# Antibody Fv variants against the Q10081 protein

The target was the 150-residue protein with UniProt accession Q10081.

Target sequence: MSNLEFVYKYFNSLDVKELYDIYLLRTNVFVVEQKCAYPEVDEIDLKCGHLMLRNANGKLVAYARLIPEQQQTVRIGRVVVDPDERKNGYGRKLMLQALETSKQEFSSSKTFVLSSQEYAQPLYRSVGFKKCSDAYLEDGIPHVEMRLEL

Starting Fv: VH: EVQLLESGGGLVQPGGSLRLSCAASGFTFSSYAMSWVRQAPGKGLEWVSLISGSGDTTYYADSVKGRFTISRDNSKNTLYLQMNSLRAEDTAVYYCARTEDTGMSWYHMDVWGQGTTVTVSS VL: QAVLTQPASLSASPGASASLTCTLRSGINVGSYRIYWYQQKPGSPPQYLLRYKSDYDKQQGSGVPSRFSGSKDASANAGILLISGLQSEDEADYYCMIYYNMAWVFGGGTKLTVL

Structure prediction before any mutation:
């Protein structure tokens, strides 16, 4: 079993290497691989928590951001696994940890939400999310809102 | 100086009611969540209830749900605990405690009162 | 099964170190939790000492000496309060606490005796 480490920091606690690793992973997947021609870096990054999964070599293999919203809600966004590390179950491990971390860091929150591309729904269902909207376009790609209630 | 002062404890029969108060001073009361924590004689600490700074969110330990009601009056800097249907096992020293409330998260209980004693006995 | 388990008592000599454990129930992973520590002396309310989740997510209580520190033992599924350079004033009850299932949960407490 490789040693995996979760690191969670609110934006102001990130060091510059952590921020570099996060943006490298996010841009390589969302901008380069997925061809999303919209600004990947946004103001939400300044106001949210950043959840990192690193392997024994210190490589960032998965990432998500945890965004506090109104109505006792946390949004999990930018869910990504390094392309070379896919098929190792890191997506599910990341989502389970994101839920547990959100409960600890946003203790008043009872609702968790995310916007899923249709093909990614099975991952989110496996950790308890349920579809709660019709499909809509986000950056030209069909998405659905998914929700988990405590 | 931050201070919390509990009052309203006393002797009550099983099935009775009692209302505890906690007077706060030396800080912006509405900016903090508040908790009640109790300690039975010779026993450990037991968290009882929490109320958010705004008063909009309340949480209760399973042992008191349906019997106890936490409330606050931010204009009077006062926290309350209404205790109904009291049982012998509710006998304890009751502390009020201040908890940092970032609007999203609660952390440790950083300031505690001296406690008020509730005795439930026939 | 209790959520948090602490030994009922522990003794140590002045100047030595004491390591107080707070073991989480099987099925609750200590790595995911912030462990809070409180000290209580006879006749007094509890006082906050520190919290620990990781070396990057920890906080010392105001006025709490640096000889108090937190850590975790992942193999034992436990939070650890280390008190080095024990002094007679450290004789007290020590409680751990976590936020679990929308409630604050305390351990049963450890009575530390400094002999």
């Amino acid at each position: 079993m490789s040693n995996l480490e979760f690191v969670y920091k609110y934006f102001n606690s990130l060091d510059v290497k952590e921020l570099y690793d996060i943006y490298l992973l996010r841009t390589n997947v969302f901008v380069v691989e997925q061809k999303c021609a919209y600004p990947e870096v946004d103001e939400i990054d300044l106001k949210c928590g950043h959840l990192m999964l690193r392997n024994a070599n210190g490589k960032l293999v998965a990432y998500a951001r945890l965004i506090p919203e109104q109505q006792q809600t946390v949004r999990i966004g930018r869910v990504v696994v390094d392309p070379d590390e896919r098929k190792n179950g890191y997506g599910r491990k990341l989502m389970l940890q994101a839920l547990e971390t959100s409960k600890q860091e946003f203790s008043s929150s009872k609702t968790f939400v995310l916007s899923s591309q249709e093909y990614a729904q099975p991952l989110y269902r496996s950790v308890g999310f349920k579809k709660c909207s019709d499909a809509y376009l986000e950056d030209g790609i069909p998405h659905v809102e998914m929700r988990l209630e405590l | 100086e931050v201070q919390l002062l509990e009052s309203g404890g006393g002797l009550v029969q099983p099935g009775g009611s009692l209302r505890l108060s906690c007077a706060a001073s030396g800080f912006t009361f509405s900016s903090y969540a508040m908790s009640w924590v109790r300690q039975a004689p010779g026993k450990g600490l037991e968290w009882v209830s929490l109320i958010s700074g705004s008063g909009d969110t309340t949480y209760y330990a399973d042992s008191v749900k349906g019997r106890f009601t936490i409330s606050r009056d931010n204009s009077k800097n006062t926290l309350y605990l209404q205790m109904n249907s009291l049982r012998a096992e509710d006998t304890a020293v009751y502390y009020c405690a201040r908890t940092e409330d970032t609007g999203m998260s609660w952390y440790h209980m950083d300031v505690w009162g001296q406690g008020t004693t509730v005795t439930v006995s026939s | 099964q209790a959520v948090l388990t602490q030994p009922a008592s522990l003794s140590a000599s002045p100047g030595a170190s004491a390591s107080l454990t707070c073991t989480l129930r099987s099925g609750i992973n200590v790595g995911s939790y912030r462990i809070y520590w409180y000290q209580q002396k006879p006749g007094s309310p509890p006082q906050y000492l520190l919290r620990y989740k990781s070396d990057y997510d920890k906080q010392q209580g105001s006025g709490v000496p640096s000889r108090f520190s937190g850590s975790k033992d992942a193999s034992a599924n436990a939070g650890i309060l280390l008190i080095s350079g024990l002094q007679s004033e450290d004789e007290a009850d020590y409680y751990c606490m976590i936020y679990y299932n929308m409630a604050w949960v305390f351990g049963g407490g450890t009575k530390l005796t400094v002999l």

The site comprised the end of a target helix (Q97 to E105) and the following loop (F106 to K110), flanked by K9, P68, E69, Q72 and the C-terminal L150. The light chain (LC) mainly faced the helix, and the heavy chain (HC) the loop. Binder residues carry their chain label, and numbering is sequential along each chain. All structures and binding effects described here were computed, and none was measured.

## CDR-H3 and the neighbouring loops

With LC S32T + K53S + Y99Q, predicted binding deteriorated relative to the starting design, which remained the running best. LC K53 had formed a salt bridge with target E105, and LC Y99 had lain against target S107 and hydrogen-bonded to its backbone, whereas LC S32 only grazed the helix. The mutant could not be placed reliably. Loss of the charge or the ring may have been responsible, but their effects were not separated.

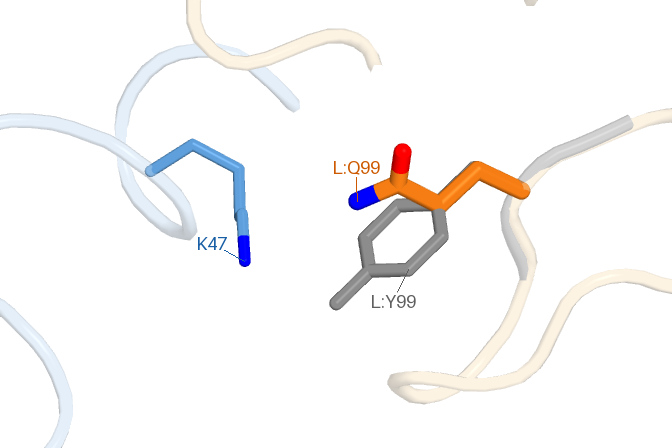
LC Y99Q near target K47, with the previous binder overlaid on the new pose; close-ups show old side chains in gray, new ones in orange and target residues in blue. These views use one predicted model apiece and draw its polar contacts as dashes; the text counts only contacts that most of the models share.

HC W106E lowered the predicted affinity. This CDR-H3 tryptophan had covered target S107 and S108 while its backbone hydrogen-bonded to S107. No dependable binding mode emerged with glutamate, which suggested that a flexible, charged side chain was a poor substitute for a broad ring against this loop.

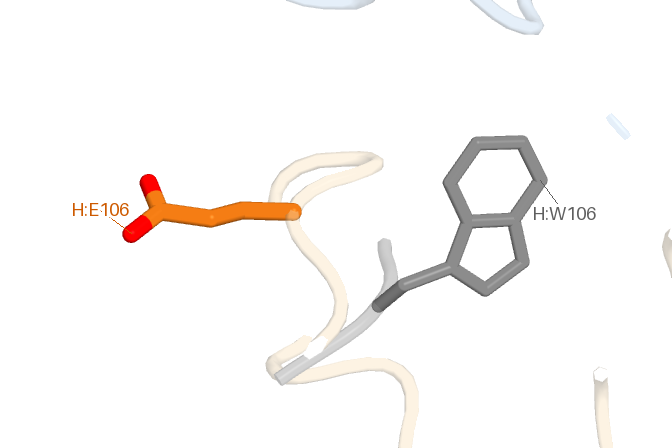
HC W106E, with the previous binder overlaid on the new pose and no target residue near enough to be drawn.

Under HC T57S + M104F + W106Y, the modelled interaction was slightly favoured, and this mutant became the running best. HC S57 kept the hydrogen bond to target Q72, and HC Y106 reproduced the tryptophan's contacts. HC F104 rested against target P68 and E69, where methionine had met P68 and F106, and its backbone bonding extended from target S107 to S108. HC Y59, however, lost its bond to the target S107 backbone. Closer pairing of the loops may explain the small gain, although no mutation could be credited individually.

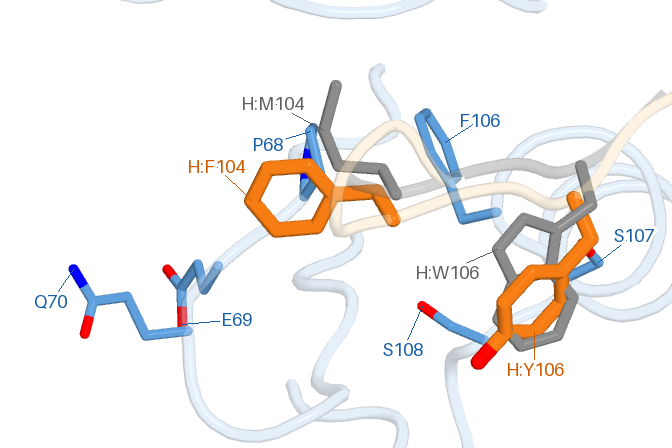
HC M104F + W106Y with target P68, E69, Q70, F106, S107 and S108.

LC K53Q + M102E was predicted to make the binder far less potent than the running best. The mutations removed a salt bridge to target E105 and put a carboxylate where the CDR-L3 methionine had contacted target K110 and L150. The resulting pose was uncertain. Both changes made the binder more negative, which plausibly suited the acidic helix poorly.

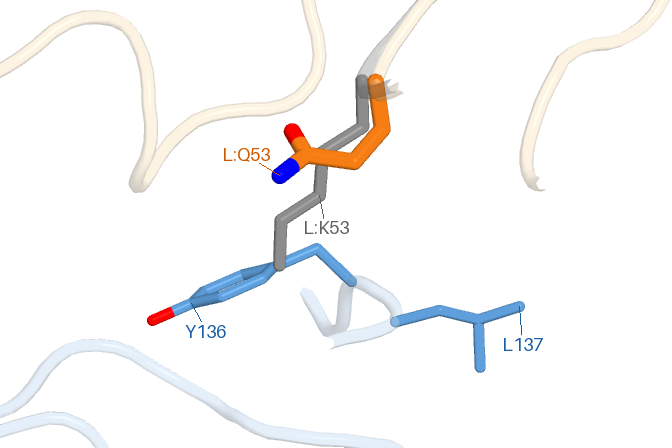
LC K53Q near target Y136 and L137, with the previous binder overlaid on the new pose.

Carrying HC F104M + Y106H, the binder formed a far weaker computed interaction than the running best. The original rings had covered target P68, E69, S107 and S108, and their replacements gave no trustworthy complex. Reduced aromatic surface was a possible cause, although methionine at HC 104 had been accommodated in the starting design, alongside tryptophan at HC 106.

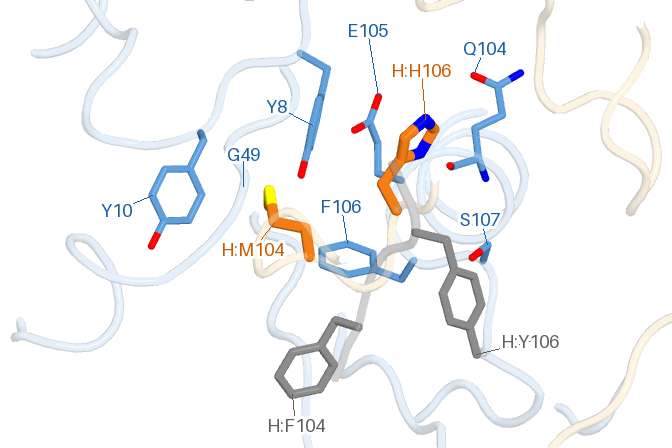
HC F104M + Y106H near target Y8, Y10 and Q104 to S107, with the previous binder overlaid on the new pose.

## CDR-H2, CDR-H3 and CDR-L1

When HC S57W was compared with the running best, its predicted binding was judged far worse. The small CDR-H2 serine had hydrogen-bonded to target Q72. Tryptophan removed that hydroxyl and probably crowded the space near target Q72 and K110, though the model was too uncertain to establish this.

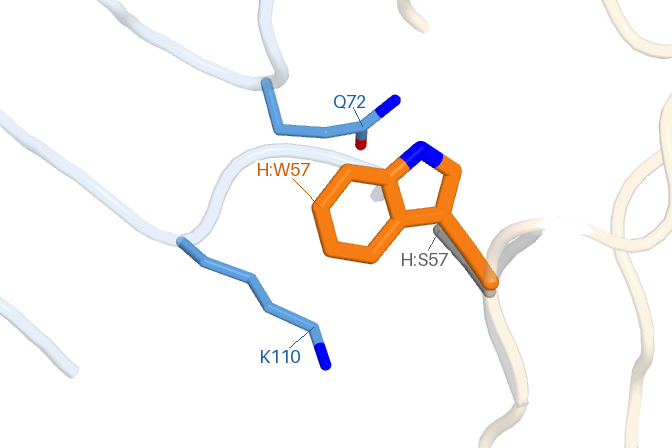
HC S57W with target Q72 and K110.

With HC F104M + LC R34K, modelled binding deteriorated sharply. HC F104 had contacted target P68 and E69, and LC R34 had formed a salt bridge with target E105. Lysine kept the charge but lacked arginine's reach and planar hydrogen-bonding group. With no reliable structure, the loss could not be assigned to either mutation.

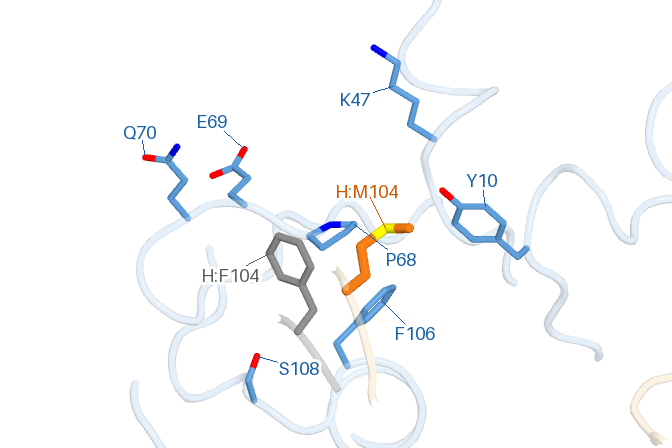
HC F104M with target residues including P68, E69, F106 and S108.

HC F104M + LC Y33H greatly lowered the expected affinity. LC Y33 had hydrogen-bonded to target E100 and lain along E100 and Q104, contacts that the shorter histidine might not span. The new contacts could not be defined. Because HC F104M was shared by three much weaker mutants and never tested alone, it could have contributed to each result.

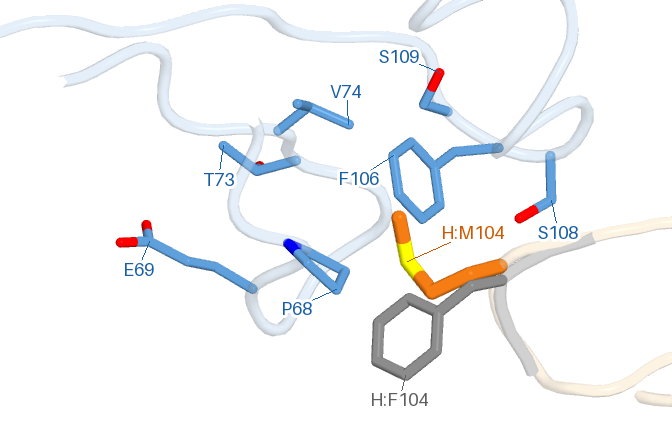
HC F104M with target residues including P68, E69, V74 and F106.

## The light chain along the helix and C-terminus

Under LC S32T + M102Q, the predicted interaction was favoured, and both mutations were carried into the running best. LC T32 retained the hydrogen bond to target Q97 that serine made in the preceding running best, and added packing against target E100, presumably through its extra methyl group. LC Q102 stayed against target L150 but gave up methionine's contact with K110. Either the added packing or a more polar residue at the rim could have helped.

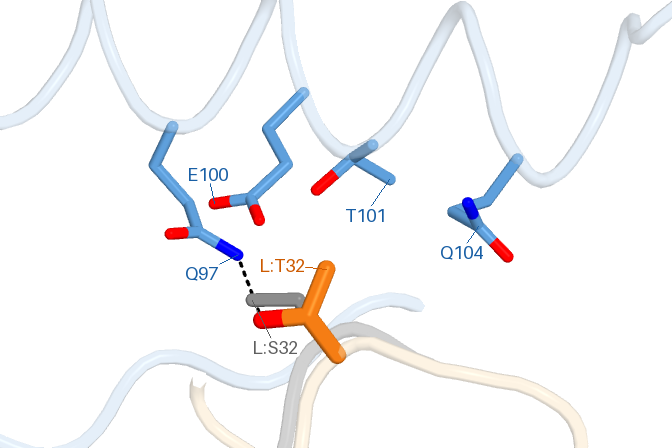
LC S32T with target Q97, E100, T101 and Q104.

LC K53Q + Q102M was predicted to render the binder less potent than the running best. The salt bridge from LC 53 to target E105 dwindled to a marginal contact, while LC M102 still met target L150. Hydrogen bonds from the backbones of HC G103 and LC Y99, to target S108 and Q104 respectively, also disappeared. The lost charge pair was a likely cause, consistent with the other mutants lacking LC K53, though none changed that residue alone.

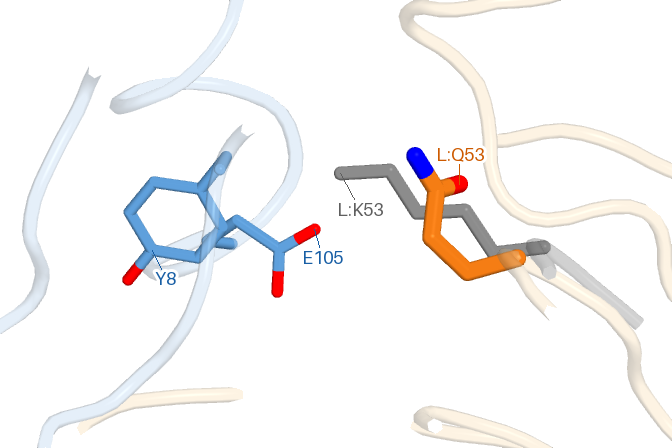
LC K53Q with target Y8 and E105.

## Around the target loop and flanking strands

Carrying HC Y59H, the binder formed a modelled interaction that roughly matched that of the running best, and the mutation was not retained. Tyrosine had hydrogen-bonded to the target S108 backbone and leaned on K110, which histidine only brushed. HC S57 switched its hydrogen bond from target Q72 to K110, and the backbone bonds of HC G103 and LC Y99 were lost. These contacts did not explain why the outcome changed so little.

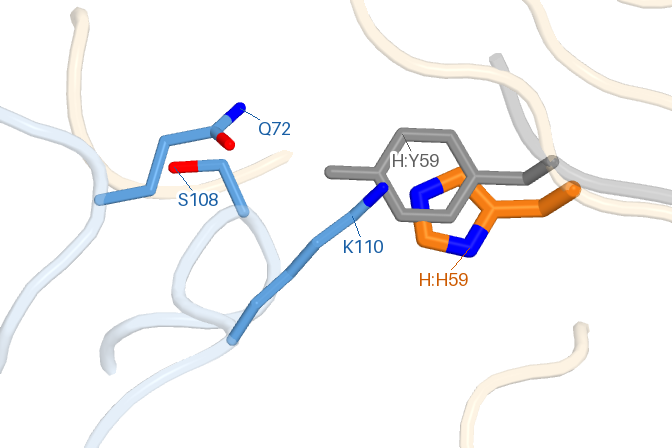
HC Y59H with target Q72, S108 and K110.

Assessed against the running best, LC Y99W was judged far better in predicted binding and was carried forward. The CDR-L3 tryptophan kept the backbone hydrogen bond to target Q104 and the packing against S107, but lost tyrosine's bond to the S107 backbone. The larger indole may have filled the space at the end of the helix more fully, although no new contact accounted for so large a gain.

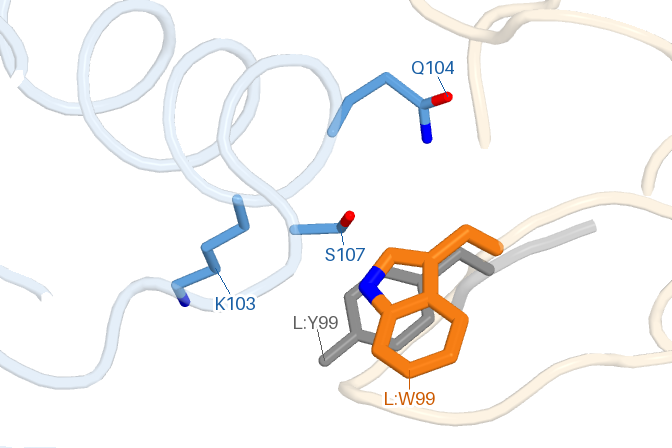
LC Y99W with target K103, Q104 and S107.

With HC S57Y, computed binding deteriorated relative to the running best. Tyrosine lay against target Q72 instead of hydrogen-bonding to it. LC Y56 lost contact with target K9, and LC W99 exchanged its bond to target Q104 for one to the S107 backbone. Together with HC S57W, this suggested that a bulky ring here disturbed the seating of the Fv.

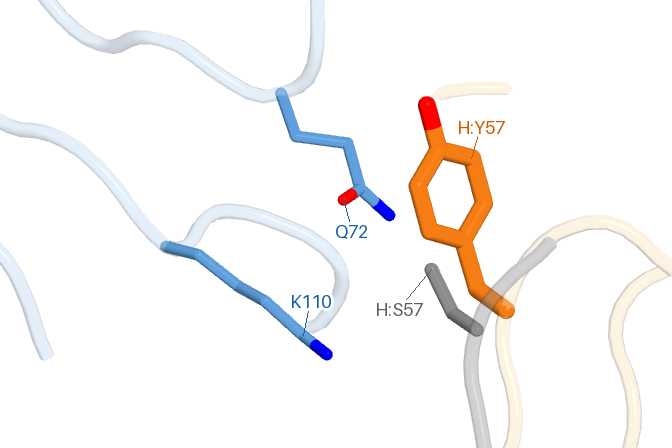
HC S57Y with target Q72 and K110.

LC R34T + Y56Q greatly reduced the predicted affinity. LC R34 had supplied a salt bridge to target E105 and a backbone hydrogen bond to Q104, while the CDR-L2 ring of LC Y56 had rested on target K9. The mutant had no well-defined placement. Threonine could not replace the charge, and loss of the ring may have added to the cost.

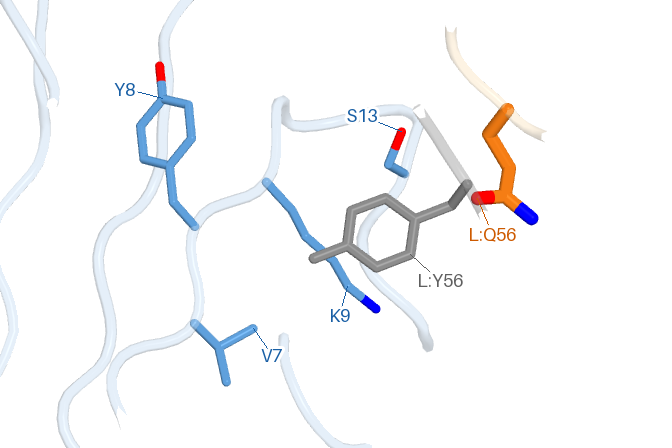
LC Y56Q with target V7, Y8, K9 and S13.

## The interface as a whole

The best design overall carried HC T57S + M104F + W106Y and LC S32T + Y99W + M102Q. It was modelled with a confident interface and predicted to bind far better than the starting Fv.

Final Fv: VH: EVQLLESGGGLVQPGGSLRLSCAASGFTFSSYAMSWVRQAPGKGLEWVSLISGSGDSTYYADSVKGRFTISRDNSKNTLYLQMNSLRAEDTAVYYCARTEDTGFSYYHMDVWGQGTTVTVSS VL: QAVLTQPASLSASPGASASLTCTLRSGINVGTYRIYWYQQKPGSPPQYLLRYKSDYDKQQGSGVPSRFSGSKDASANAGILLISGLQSEDEADYYCMIWYNQAWVFGGGTKLTVL

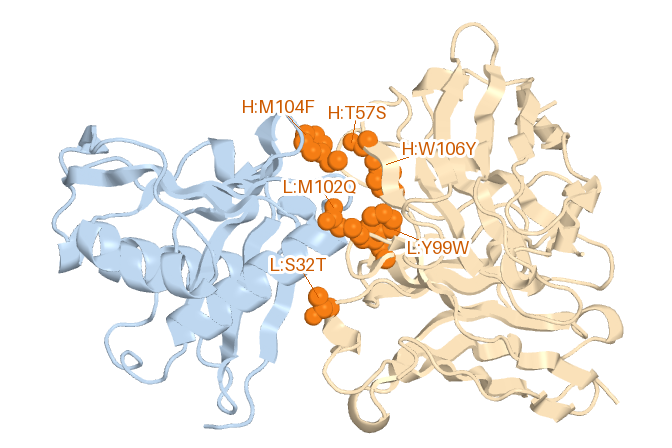
The final complex, with the target in pale blue, the binder in pale orange and side chains that differ from the start as orange spheres.

The predictions favoured aromatic side chains around the target loop, most clearly tryptophan at LC 99 against target S107. Phenylalanine at HC 104 and tyrosine or tryptophan at HC 106 accompanied backbone hydrogen bonding between CDR-H3 and that loop. Along the helix, the preferred arrangement had positive LC R34 and K53 at target E105, LC Y33 at E100 and LC T32 at Q97, although this evidence came from combined mutations. At the edges, it had a small hydroxyl residue at HC 57 for target Q72, tyrosine at LC 56 for K9 and neutral glutamine at LC 102 for L150, while HC 59 tolerated histidine. The predictions argued against bulky rings at HC 57 and glutamate at HC 106 and, less directly, against glutamate at LC 102 or removing positive charge near target E105.